The target was an antibiotic biosynthesis monooxygenase from Novosphingobium.

Target sequence: MLLVIGHLRFPAGARAGVLAALAEITRETRAEPGCLFYDFAEDVLEPDCFRVSEGWRDAEALRGHWASAHMDRFRAAREALGMSERVVTLYETAGPTEI

Starting nanobody, numbered sequentially: QVQLVESGGGLVQAGGSLRLSCAASGRTSSIRAVGWFRQAQGKEREFVATILFKLGLIYYTNSVKGRFTISRDDATNTVYLQMNSLKPEDTAIYYCAAHSNSQGITIDNEEGFDYWGQGTQVTVSS

This is the structural model for those sequences.
Amino acid sequence: MLLVIGHLRFPAGARAGVLAALAEITRETRAEPGCLFYDFAEDVLEPDCFRVSEGWRDAEALRGHWASAHMDRFRAAREALGMSERVVTLYETAGPTEI
Amino acid sequence: QVQLVESGGGLVQAGGSLRLSCAASGRTSSIRAVGWFRQAQGKEREFVATILFKLGLIYYTNSVKGRFTISRDDATNTVYLQMNSLKPEDTAIYYCAAHSNSQGITIDNEEGFDYWGQGTQVTVSS
Repeated sequence: MLLVIGHLRFPAGARAGVLAALAEITRETRAEPGCLFYDFAEDVLEPDCFRVSEGWRDAEALRGHWASAHMDRFRAAREALGMSERVVTLYETAGPTEI
Repeated sequence: QVQLVESGGGLVQAGGSLRLSCAASGRTSSIRAVGWFRQAQGKEREFVATILFKLGLIYYTNSVKGRFTISRDDATNTVYLQMNSLKPEDTAIYYCAAHSNSQGITIDNEEGFDYWGQGTQVTVSS
């Protein structure tokens, strides 16, 4: 299982367009067979910061996501919306443990 | 410690090709990923491509996808960037960088990379 954890930043004036683009990529990505979860959330303290959490079955699934047409469209959309920062980190995990 | 040395830069006409090399030495067994970044004159350094060693995952910035290929030679501890269909906009200093910490792997942001080469100039004439 792979986790991808990170955030994106956009200008405050782009918020409505950002939410629309994030909703679209979320819908498309959750339909991918190897996607375990794919979530965006607004940061409670930083209104221009959108947190992402992704779960992928394996490297093949993540490779397919990165090569997808909807990721190509999302990359273009976030450039047009003025994305100022993207920081994402990949973690290899044994999977979830209940607590 | 890890040392990285880039080579293969130069002057090429638009539409041409270059192959950059990033040779790693020192504690190379600690390297988990190698990335290529570039900096054009007067601009911020930007991500180009990353290869993750264990998983074999490769990620490209959108502007080079389909034209550039990152690859690794395990036997020589060398990572390559094959640059085809070069454009004047590709003119920059190209840096290789290594990610060696044991936490997560930052895919396309320079702040996650621990070791950096000195850079090699690529100039694409129109």

All structures and outcomes here came from computer prediction, with nothing measured in the lab.

## Mutant 1

K54R, H99L and S100T left predicted binding essentially unchanged. In the binder's CDR2, arginine kept the salt bridge that lysine had made with target E92, though it no longer packed against that residue. Positions 99 and 100 in CDR3 had no stable contact before or after. The starting design remained the current lead.

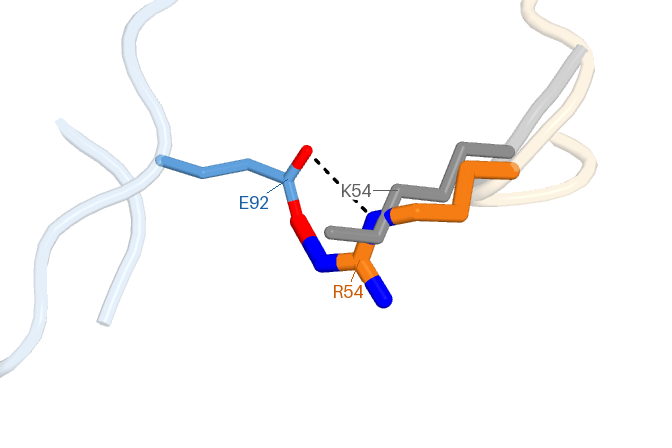
K54R beside target E92, with the old side chain in gray, the new one in orange and the target in blue. Dashes in these pictures mark polar contacts in a single prediction; the discussion ignores those that don't recur across predictions.

## Mutant 2

L52Y, D108G and N109V gave a large predicted loss. In CDR3, glycine gave up the salt bridge to target R86, while valine still rested on target V87 but lacked asparagine's hydrogen bond to the R86 backbone. In CDR2, Y52 lost leucine's faint contact with target L90, and binder L55 and I107 also lost some packing. Removing both polar links to R86 probably contributed.

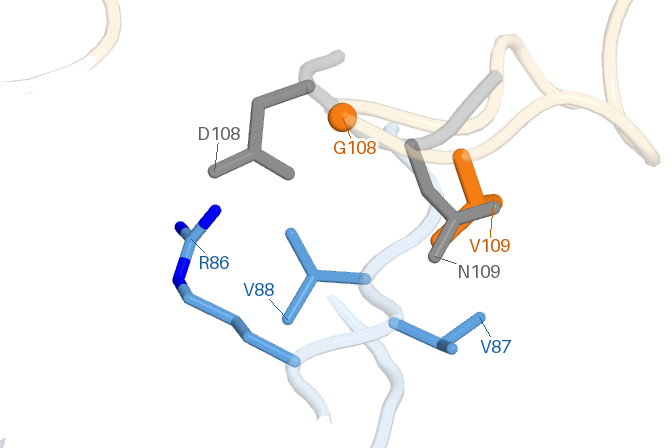
N109V and D108G near target R86, V87 and V88.

## Mutant 3

With G104L and I107L, both in CDR3, the nanobody was predicted to bind far worse. L104 packed against target T89 and Y91, which glycine had only brushed. L107 kept isoleucine's contacts with target W66, V88 and L90, but the backbone hydrogen bond to V88 disappeared. That bond helped pair CDR3 with a target strand, so the pairing may have mattered more than the added packing.

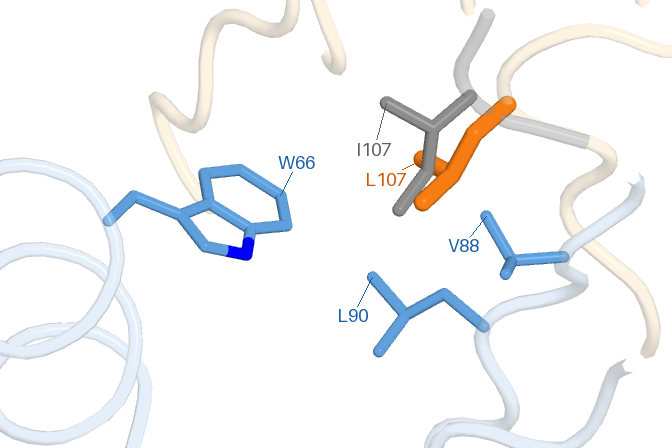
I107L among target W66, V88 and L90.

## Mutant 4

K54R, H99L and N109P produced a large predicted loss, and the binder could not be placed reliably. The first two changes had been tolerated in mutant 1, pointing to N109P. Proline lacks both asparagine's side-chain amide and a backbone NH, and its ring may have distorted the loop beside target R86 and V87.

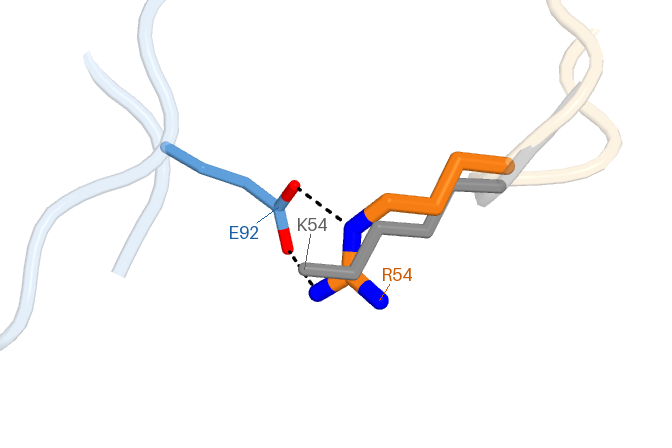
K54R and target E92.

## Mutant 5

The mutant carrying L57F and Q103E was predicted to bind worse. Binder L57 had lain against target helix residues A59, R63 and W66. Phenylalanine also reached target L2, L62 and L90, but the neighboring binder L55 lost contact with A59, suggesting crowding. Position 103 only grazed target Y91 in either form.

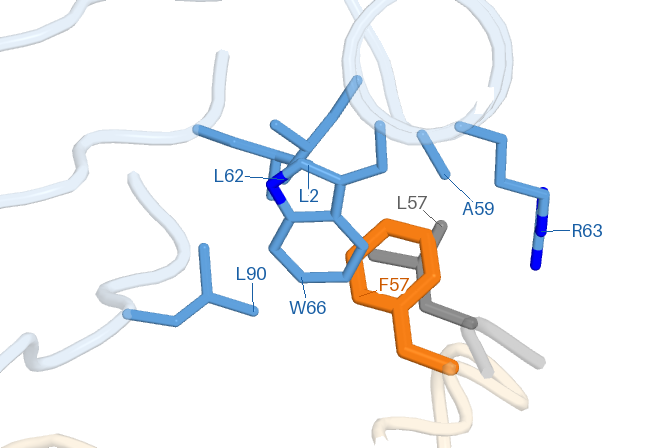
L57F among target L2, A59, L62, R63, W66 and L90.

## Mutant 6

A predicted loss followed K54W and G104N. Tryptophan replaced the salt bridge to target E92 with a hydrogen bond, and binder L55 stopped packing there. N104 leaned on target Y91. Losing the charge pair could have been responsible, as could losing glycine's backbone freedom.

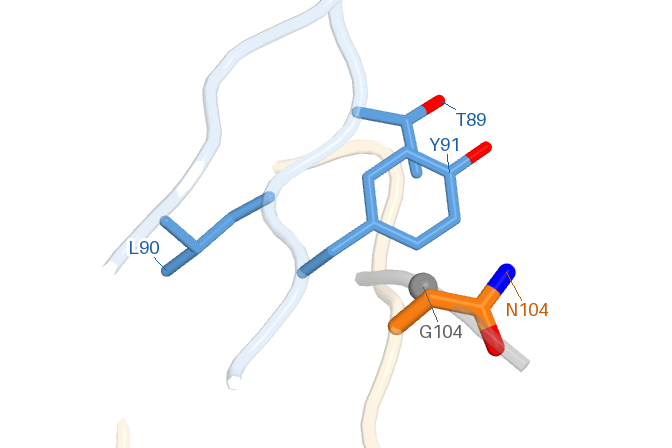
G104N beside target T89, L90 and Y91.

## Mutant 7

T106M and D108S brought a predicted gain. Threonine had merely skimmed target V88 and T89, whereas the longer, flexible methionine packed against T89. Serine exchanged the salt bridge to target R86 for a hydrogen bond. The new packing was a plausible cause, although neither change was tested alone. This mutant became the current lead.

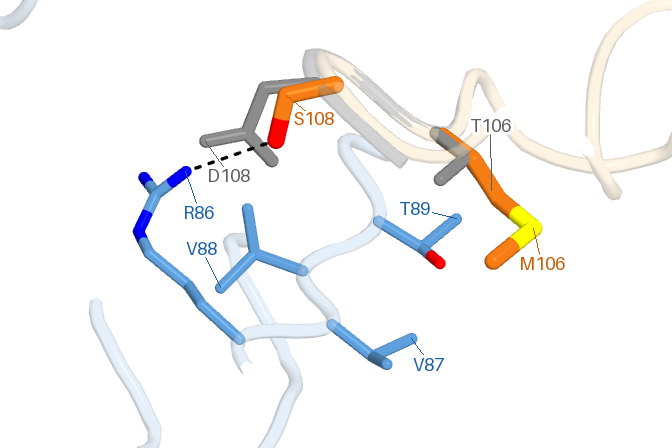
T106M and D108S along target R86, V87, V88 and T89.

## Mutant 8

I58T and M106T led to a large predicted loss. Restoring threonine at 106 removed the packing on target T89, while position 58 in CDR2 stayed in marginal contact with target W66. This supported a role for methionine, though I58T might also have unsettled its own loop.

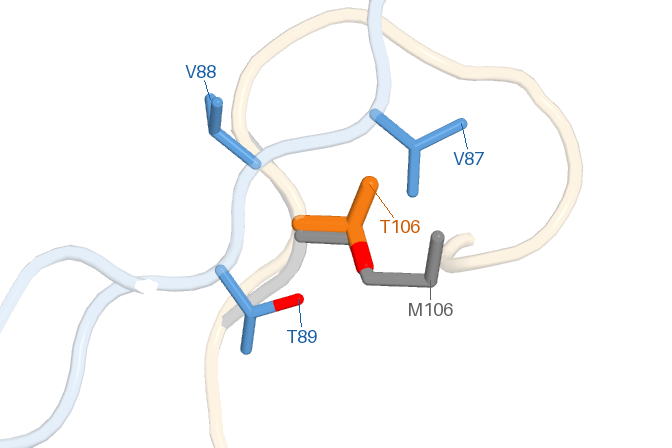
M106T beside target V87, V88 and T89.

## Mutant 9

Combining I105F, M106G and I107V made predicted binding far worse. The backbone bonds from binder 105 and 107 to target L90 and V88 survived, and F105 added packing on L90. However, glycine lost the packing on target T89, the shorter V107 no longer reached L90, and binder N109 lost its bond to target R86. Backbone pairing apparently needed side-chain support.

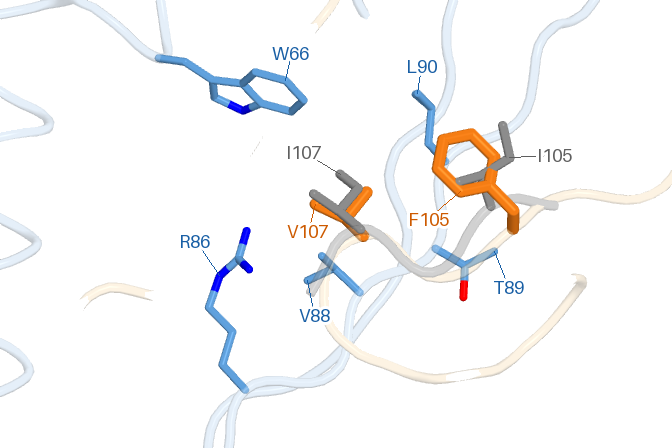
I107V and I105F near target W66, V88 and L90.

## Mutant 10

G56E, I105Y and M106V amounted to a predicted loss. Binder E56 gained a backbone hydrogen bond with target R63, and Y105 added packing on target L90 and E92 and a hydrogen bond to E92. Valine, however, did not reach target T89, and binder N109 again lost its bond to target R86. Those losses may have outweighed the additions.

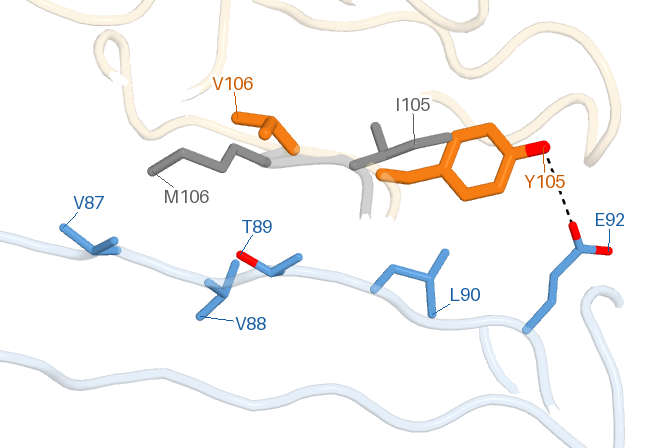
I105Y and M106V along target V88, T89, L90 and E92.

## Mutant 11

L57W with N109D was predicted to bind far worse, and no dependable pose emerged. Tryptophan may have been too bulky for leucine's place against the target helix, consistent with L57F. Aspartate lacked the amide NH2 with which asparagine could donate a hydrogen bond to the target R86 backbone. Either could have been responsible.

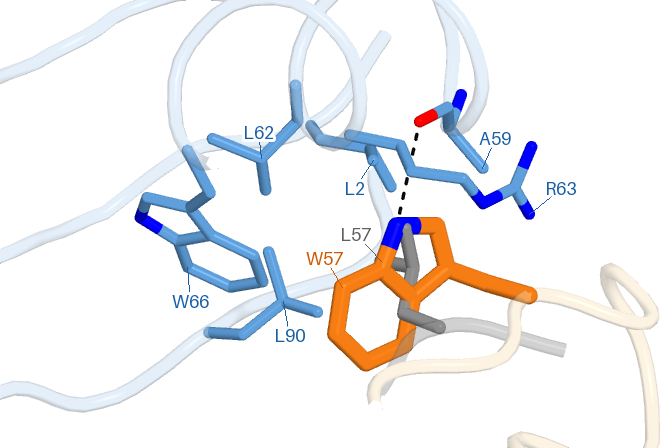
L57W with target A59, R63, W66 and nearby leucines.

## Mutant 12

L52I, K54R and I107L yielded a predicted gain and became part of the current lead. I52 still only brushed target L90, R54 kept the salt bridge to target E92, and L107 packed on target W66, V88 and L90. The contacts did not explain the gain. The backbone bond to V88 survived this time, which cast suspicion on G104L in mutant 3.

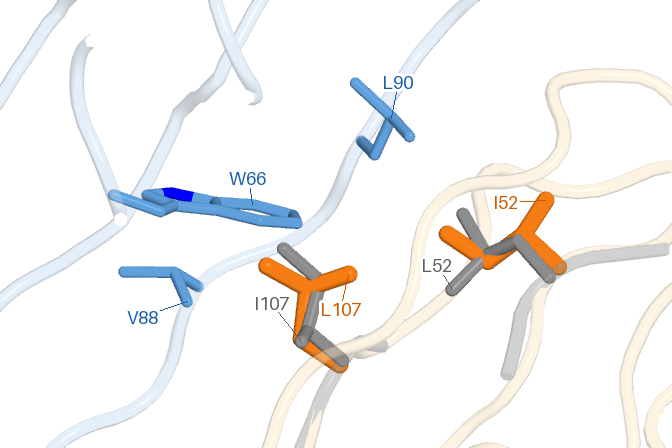
I107L and L52I near target W66, V88 and L90.

## Mutant 13

H99L, M106T and L107I resulted in a large predicted loss. Position 99 stayed clear of the target, and isoleucine kept leucine's contacts at 107. Threonine again forfeited the packing on target T89, and binder N109 lost its bond to target R86. The parallel with mutant 8 made M106T the likeliest cause.

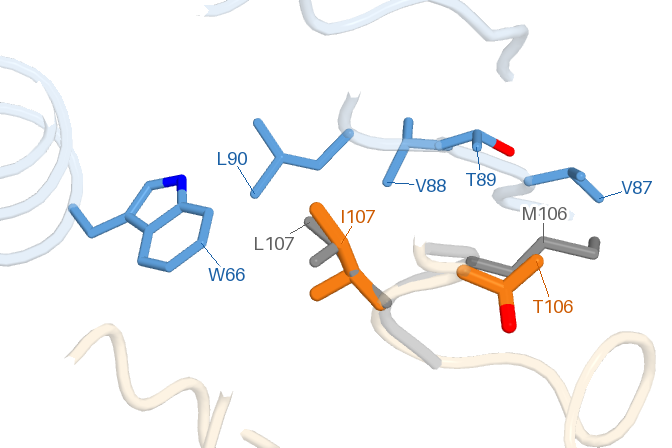
L107I and M106T near target W66, V88, T89 and L90.

## Mutant 14

With G104D and S108G, the binder was predicted to bind far worse. D104 packed on target T89 and Y91, while position 108 had little contact with target R86 either way. Binder L107 gained a backbone bond to R86 but lost its packing on target V88, and binder N109 lost its packing on target V87. As with leucine and asparagine, a side chain at 104 accompanied losses elsewhere, suggesting that the loop needed glycine to sit properly.

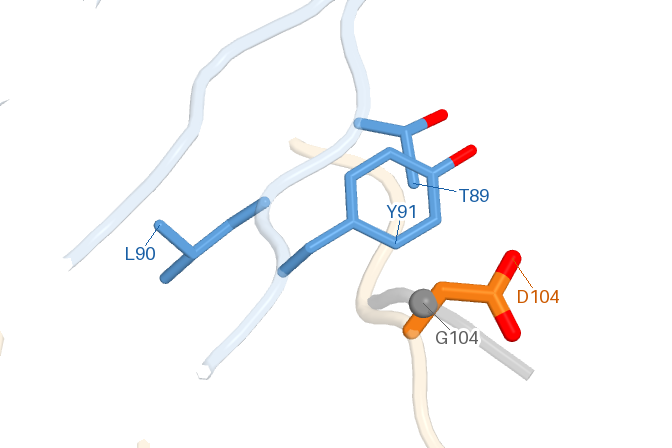
G104D beside target T89, L90 and Y91.

## Mutant 15

Y59L and M106V registered a predicted loss. In the current lead, Y59 of CDR2 packed on target W66 and R86 and hydrogen-bonded to R86. Leucine, shorter and without a hydroxyl, kept only W66. Valine again lost the packing on target T89, so either change could have contributed.

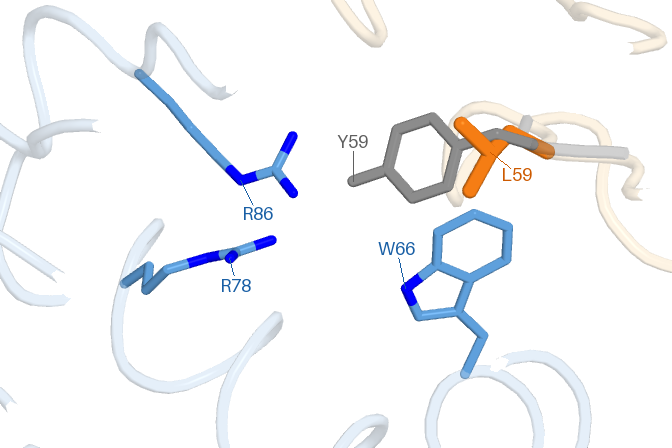
Y59L near target W66, R78 and R86.

## Mutant 16

I58P, S108E and F113Y gave a predicted gain, and all were carried forward. Proline packed against target R63, whereas isoleucine had only grazed target W66. Glutamate formed a salt bridge with target R86, which serine had hardly reached in the current lead. Binder I52 also settled onto target L90, though binder L57 and Y59 each lost some packing. Position 113 had no stable contact either way, so the new packing and charge pair were the likelier contributors.

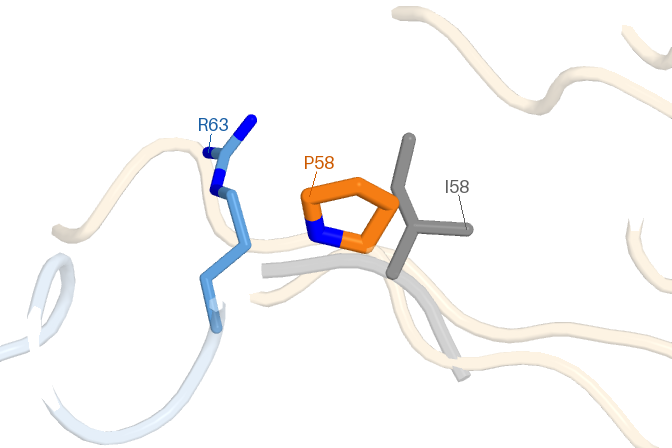
I58P beside target R63.

## What the predictions favored

Mutant 16 was the best design and was predicted to bind far better than the start, with a confidently modelled interface. It carried L52I, K54R, I58P, T106M, I107L, D108E and F113Y.

Final sequence: QVQLVESGGGLVQAGGSLRLSCAASGRTSSIRAVGWFRQAQGKEREFVATIIFRLGLPYYTNSVKGRFTISRDDATNTVYLQMNSLKPEDTAIYYCAAHSNSQGIMLENEEGYDYWGQGTQVTVSS

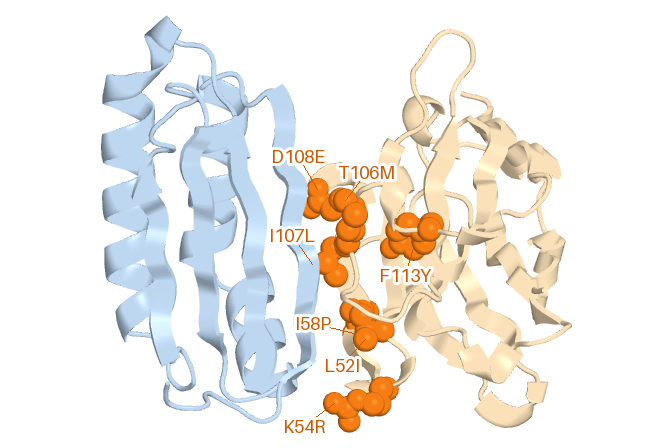
The final complex, with the target in pale blue, the binder in pale orange and side chains that differ from the start as orange spheres.

The predictions favored a CDR3 lying along the target strand from R86 to L90, with backbone hydrogen bonds from binder 105 and 107. Its preferred side chains were glycine at 104, methionine at 106 against target T89, leucine or isoleucine at 107 against target W66, V88 and L90, and asparagine at 109 for the target R86 backbone. At 108, glutamate or serine offered a polar partner for the R86 side chain.

In CDR2, they favored a positive charge at 54 for target E92, leucines at 55 and 57 against the target helix, proline at 58 against target R63, and tyrosine at 59 between target W66 and R86. Framework K65 kept its salt bridge with target D72.

Although the changes always came in groups, the predictions argued against aromatics at 57 or 105, a side chain at 104, short residues at 106, glycine at 108 and replacement of N109. Extra contacts brought no predicted benefit when existing links to the target strand were lost.